Tuning a nanobody against a MOSC domain protein

A tryptophan sits beside a proline in a helical stretch of the target, a MOSC domain-containing protein from Bacillota. Its broad ring offers a binder both a nonpolar face and a hydrogen bond donor.

Target sequence: MAKILCVCISKERKTCSQNIHECEADLQGLVGDVHYGMGGRKQVSLLPYEKVKEYFEQSEEEFRYGRFGENLLVEGIDWNSIAEGNRFRCGDVLLEAVRIGAGGPASNAYKGEKVCTPMEPWFVFCQILEAGRLREGEIILQQR

Starting nanobody: EVQLVESGGGLVQAGGSLRLSCVASGITYKKGMRAWYRQPPGNERDWVATIFGDDARYADSVKGRFTVSRDNAKNTLYLQMNSLEPEDTATYYCWDYPKEIWGQGTLVTVSS

That tryptophan is target W122, and the starting binder meets it with T50, F52, D55 and R57 of its CDR2 loop. Numbering runs sequentially along each chain, not by an antibody scheme. All structures and effects on binding described here come from prediction, not from laboratory measurement. Each variant mutates the best binder so far, the incumbent, which stays in place unless beaten.

Q: Do K31H, R57K and E100Q improve recognition of the target?

A: No, predicted recognition worsens. Lysine 57 still lies against target P121 and W122 but lacks arginine's hydrogen bonds to target N80 and the P121 backbone. In CDR3, Q100 drops the bond to target S107, while H31 in CDR1 keeps its backbone bond to target Q58. The lost polar links may explain the decline.

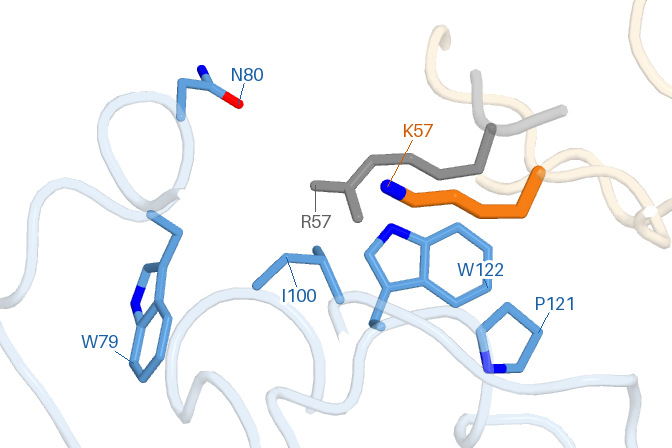
R57K near target N80, P121 and W122, with the old side chain gray, the new one orange and target residues blue. Here and below, any dashes link polar atoms that lie close in one sampled model; only those that persist from model to model count as bonds in the text.

Q: Would K31N with F52L hurt the binder's grip?

A: No, modelled binding holds about steady, and the starting design stays. N31 keeps the bond to target Q58, which uses the binder's backbone. L52 covers much of phenylalanine's patch, including target M119 and W122, suggesting that an aromatic ring is dispensable here.

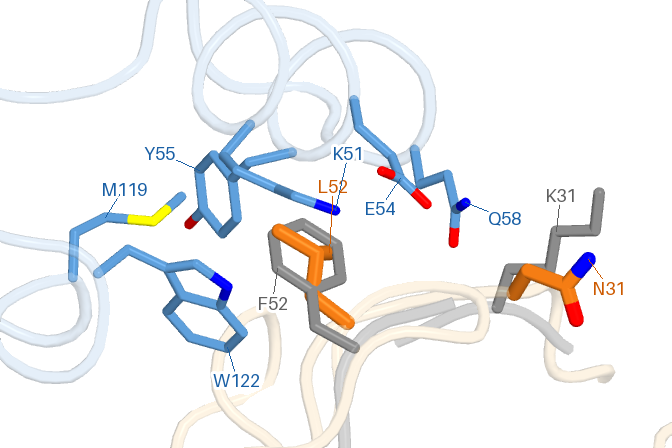
F52L and K31N with target K51, Y55, Q58 and W122.

Q: Do F52R, R57W and P98M improve complementarity at the interface?

A: No, predicted binding is far worse, and no reliable placement emerges. Charging the nonpolar position 52 and putting a bulky ring at 57 could both disturb the fit around target W122. P98, in CDR3, had only grazed target Y55.

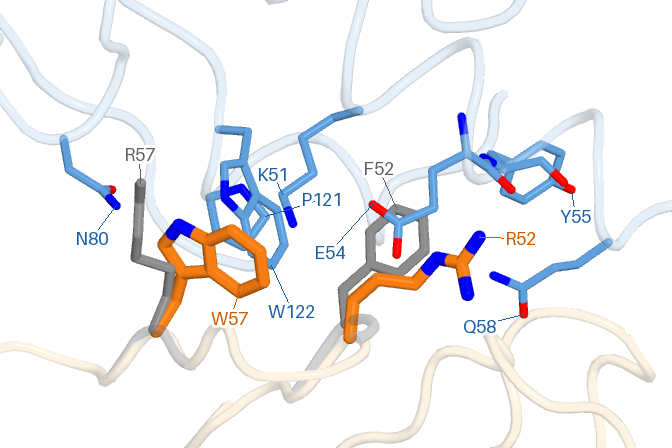
F52R and R57W laid onto the earlier design's pose, near target Y55, P121 and W122.

Q: Is binding enhanced by F52L, G53S and R57K?

A: Yes, computed binding is enhanced, and this variant becomes the incumbent. Serine gives position 53 a hydroxyl and a hydrogen bond to target Q58, while L52 rests against target K51, Y55 and W122. The binder shifts, bringing framework E44 into a salt bridge with target K111 and framework R45 against target Y110. These gains may outweigh the hydrogen bonds lost at 57, though no mutation is isolated.

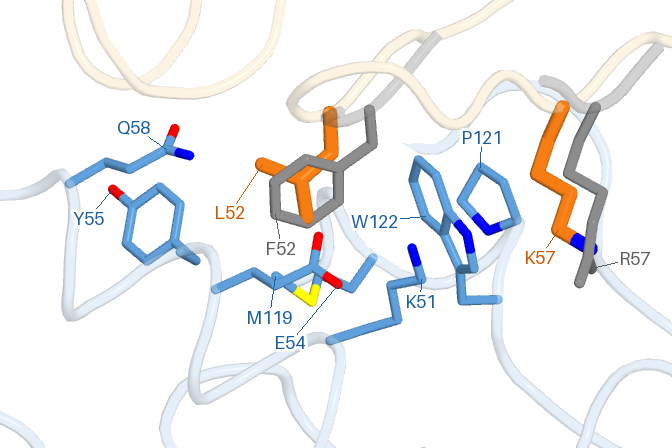
F52L and R57K with target K51, Y55, P121 and W122.

Q: Is I51L with L52Q predicted to strengthen or weaken binding?

A: It is predicted to weaken it greatly. Binder residue 51 has little target contact either way. Q52 makes hydrogen bonds to target E54, W122 and the K51 backbone but leaves target Y55, and the shifted binder loses the contact between its T50 and target W122. Polar bonds seem a poor substitute for nonpolar packing here.

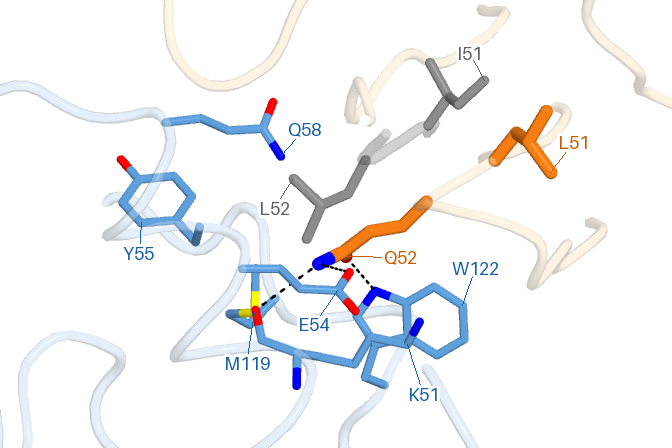
L52Q and I51L with target K51, E54, Y55 and W122.

Q: Do Y29K, M33L, K57R and Y97N confer better recognition?

A: Yes, predicted recognition improves, and all four carry forward. In CDR1, K29 reaches target Q58 and the E57 backbone, where tyrosine had no stable contact, and L33 stays on target Y55 and P118. R57 regains its bond to the target P121 backbone. In CDR3, N97 bonds to target Y55 in place of tyrosine's bond to target R67. Together these apparently offset the loss of binder S53's hydrogen bond.

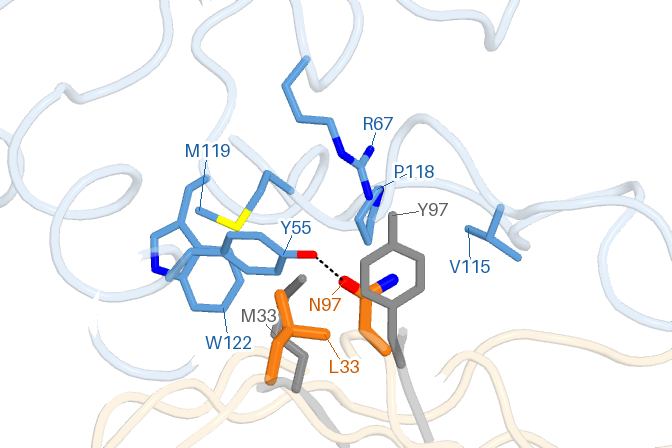
Y97N and M33L with target Y55, R67 and P118.

Q: Would T28I, I51M, L52Q and W95F loosen the binder's hold?

A: Yes, binding is expected to weaken sharply, with no dependable pose. Binder positions 28 and 51 had little or no contact. Likelier causes are the polar glutamine at 52 and the smaller ring at CDR3 position 95, where tryptophan had covered target V115 and P118.

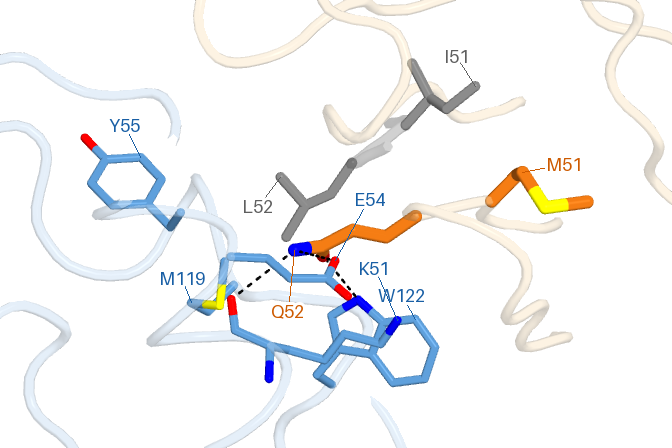
L52Q and I51M with target Y55, M119 and W122.

Q: Do K30P and K99S make the interface more complementary?

A: Yes, modelled binding improves, giving a new incumbent. The contacts do not explain it: neither new residue steadily touches the target, and binder K99's salt bridge to target E60 disappears, along with hydrogen bonds from CDR1. Proline might stiffen that loop, but this is conjecture.

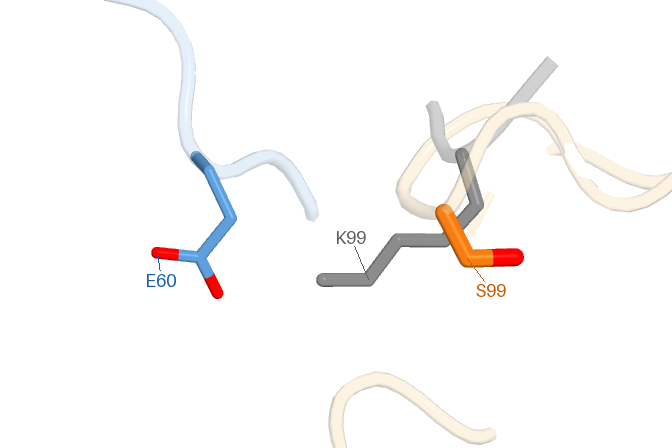
K99S with target E60.

Q: Is binding enhanced by K29T, I51L and P98I?

A: No, it is much diminished in the prediction. The shorter T29 gives up lysine's packing against target Q58, and framework W102 leaves target Y110. Binder L51 and I98 hardly engage. These modest changes do not fully account for so large a drop.

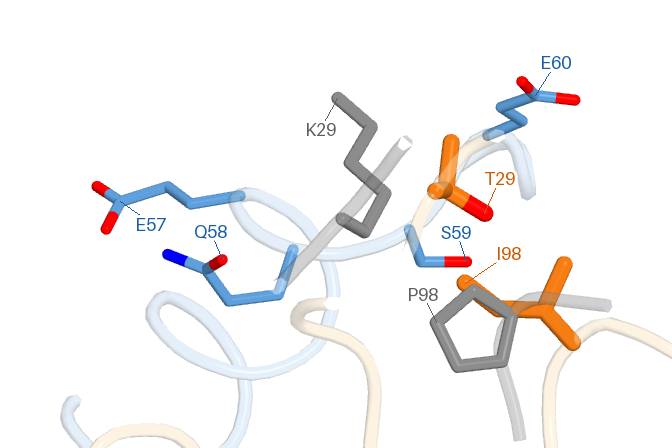
K29T and P98I with target Q58, S59 and E60.

Q: Are L33W, L52V and D55R predicted to strengthen or weaken binding?

A: They are predicted to weaken it severely, leaving the binder's position uncertain. Binder D55 had a salt bridge to target K51 and a hydrogen bond to target W122, so arginine would bring like charges together. Tryptophan may also crowd position 33, while valine may underfill 52.

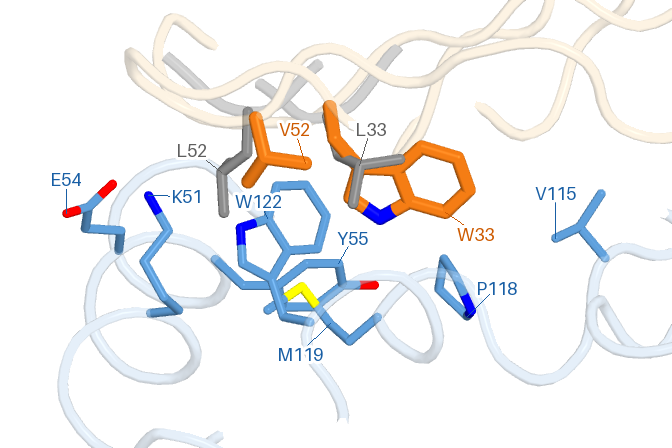
L33W and L52V laid onto the earlier design's pose, near target Y55, P118 and W122.

Q: Do R57M and W95M improve recognition of the target?

A: No, computed recognition worsens. M57 preserves packing against target P121 and W122, but its side chain cannot donate arginine's hydrogen bond. M95 only brushes target V115 and loses target P118, suggesting that a flexible chain covers this patch less well than a broad ring. Binder N97 also parts from target Y55.

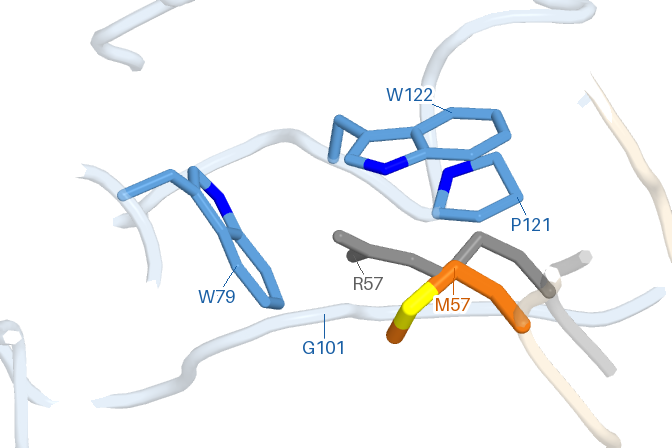
R57M with target W79, P121 and W122.

Q: Would L33P, D55N and R57S hurt the binder's grip?

A: Yes, predicted binding falls steeply, and no trustworthy complex results. N55 lacks the charge that paired with target K51, and S57 is probably too short to span target P121 and W122. Proline may distort the binder's backbone where L33 met target Y55.

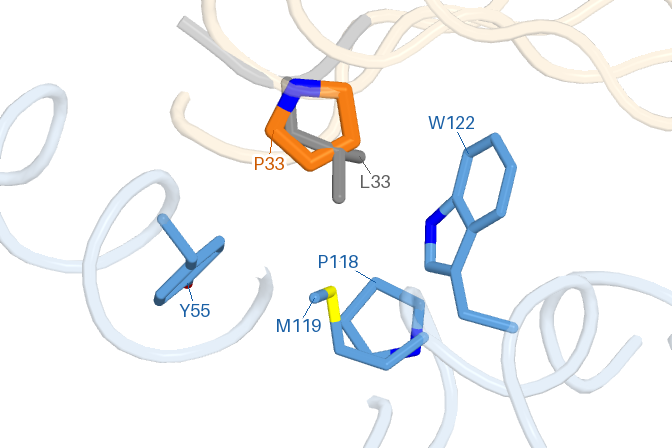
L33P with target Y55, P118, M119 and W122.

Q: Do K29L, S53T and R57Q improve the fit to the target?

A: No, modelled binding worsens. T53 gains hydrogen bonds to target E54 and Q58, but L29 loses hold of target Q58, and Q57 no longer bonds to the target P121 backbone. The losses appear to matter more than the gains.

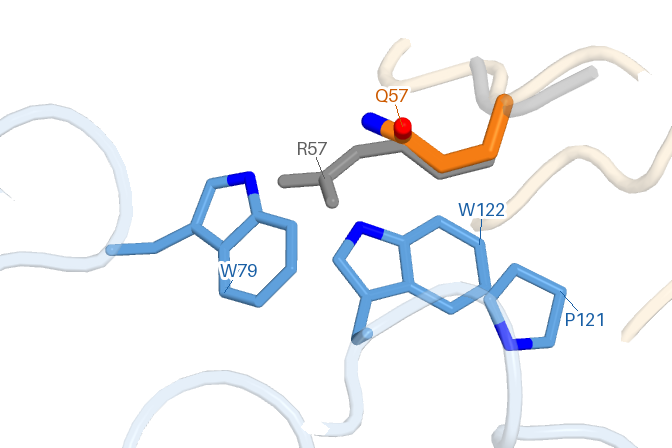
R57Q with target W79, P121 and W122.

Q: Is binding enhanced by L33A with L52Y?

A: No, predicted binding is greatly diminished, and the binder cannot be placed with confidence. Both leucines had touched target Y55. Alanine probably leaves a gap, while tyrosine adds bulk and a hydroxyl that may fit poorly, even though phenylalanine was tolerated at 52.

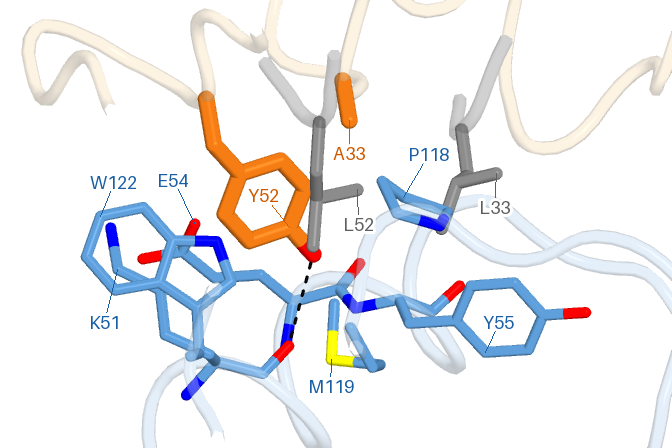
L52Y and L33A with target Y55, P118, M119 and W122.

Q: Are K29F and S53K expected to strengthen or weaken binding?

A: They are expected to weaken it greatly. F29 loses lysine's contact with target Q58, and K53 finds no stable partner, although serine had been near the acidic target E54. The binder shifts and its W95 comes off target V115 and P118, which may be the larger cost.

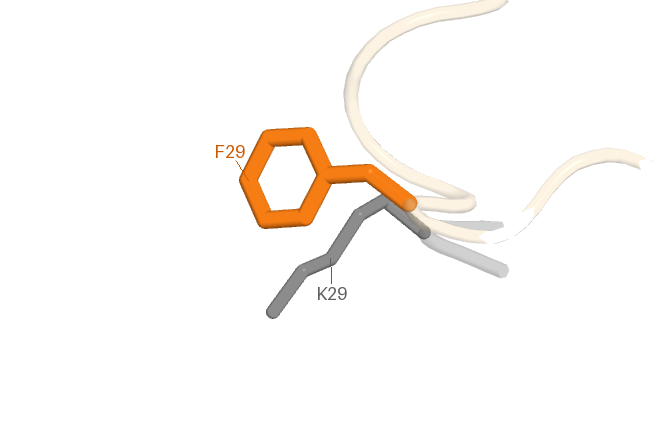
K29F with the old binder laid onto the new pose and no target residue near enough to draw.

Q: Do K29R, L33M, S53G and N97Y confer improved recognition?

A: No, predicted recognition declines. R29 still meets target Q58, G53 remains marginal, and M33 adds contact with target M119 and W122. However, Y97 trades the hydrogen bond to target Y55 for packing against target V115 and P118, and binder W95 loses target P118. The two rings may compete for one patch.

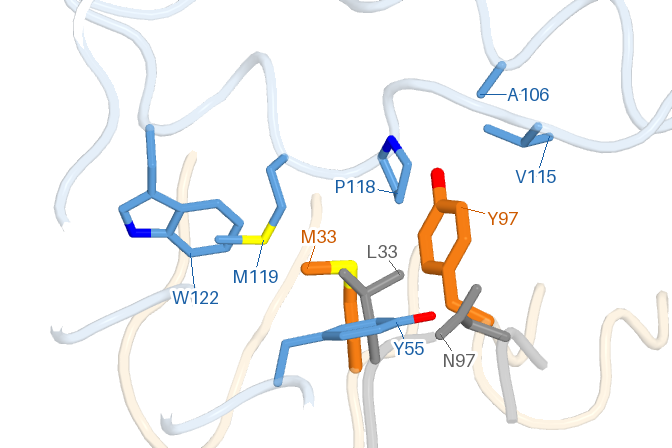
L33M and N97Y with target Y55, V115, P118 and W122.

Q: Would K29Y, P30K and N97Y loosen the binder's hold?

A: Yes, computed binding weakens. Y29 only skims target Q58, though K30 bonds to it through the binder's backbone. Y97 packs broadly and bonds to target R67 and the V115 backbone. Yet binder W95 again loses target P118, and binder L52 leaves target Y55 and M119, so tyrosine's gains may come at its neighbours' expense.

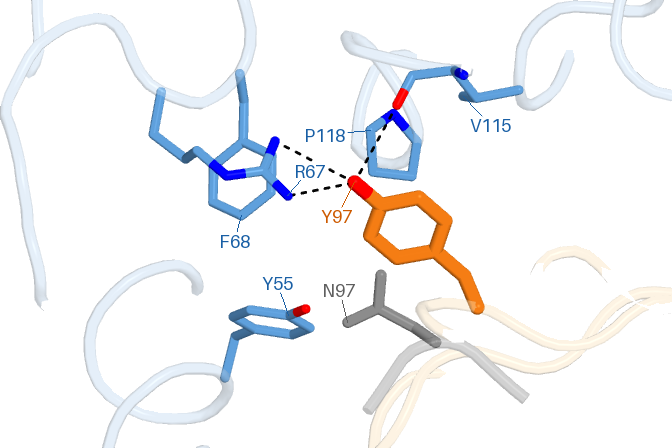
N97Y with target Y55, R67, V115 and P118.

Q: Do K29N, K31S, G32R and P98H improve complementarity?

A: No, predicted binding is far worse. N29 bonds to the backbone of target Q58, but S31 loses lysine's packing there, and binder R32 and H98 scarcely reach the target. The contacts leave the size of the drop unexplained, though replacing glycine may strain CDR1.

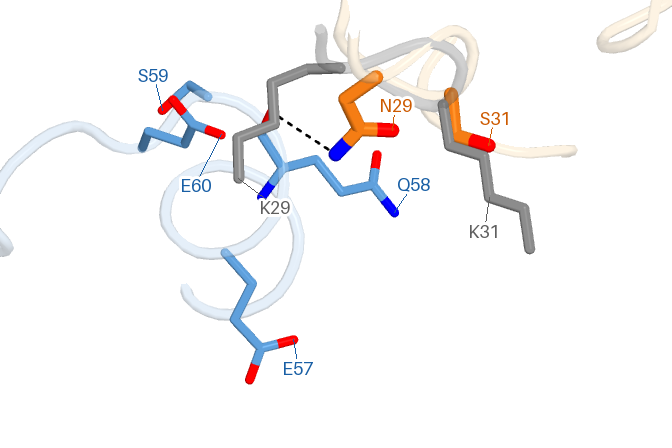
K29N and K31S with target E57, Q58, S59 and E60.

The best design is the incumbent formed by adding K30P and K99S. It differs from the start by Y29K, K30P, M33L, F52L, G53S, Y97N and K99S, and is predicted to bind far better, with a confidently modelled interface.

Final sequence: EVQLVESGGGLVQAGGSLRLSCVASGITKPKGLRAWYRQPPGNERDWVATILSDDARYADSVKGRFTVSRDNAKNTLYLQMNSLEPEDTATYYCWDNPSEIWGQGTLVTVSS

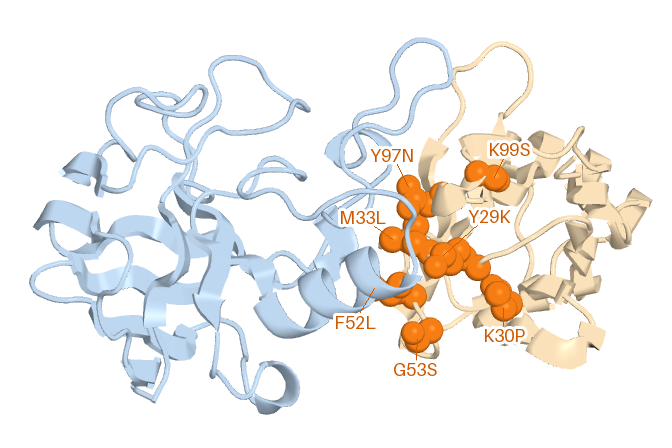
The final complex, with the target pale blue, the binder pale orange and side chains that differ from the start as orange spheres.

The predictions favor a binder whose CDR2 surrounds target W122: T50 alongside it, a nonpolar leucine at 52, an aspartate at 55 that also pairs with target K51, and an arginine at 57 that bonds to the target P121 backbone. They favor a medium nonpolar side chain at 33 against target Y55 and P118, a small polar asparagine at 97 for target Y55, tryptophan at 95 over target V115 and P118, and lysines at 29 and 31 along target Q58. The framework contributes too, with W47 on target A102 and P121, W102 on target Y110 and V115, and D60 paired with target R99.

Because the mutations came in groups, the warnings are inferences. The predictions disfavor polar or charged residues at 52, drastic changes of size or shape at 33, removing the negative charge at 55 and shrinking 95. They also argue against adding hydrogen bonds at the expense of the binder's packing on target Y55, P118 and W122.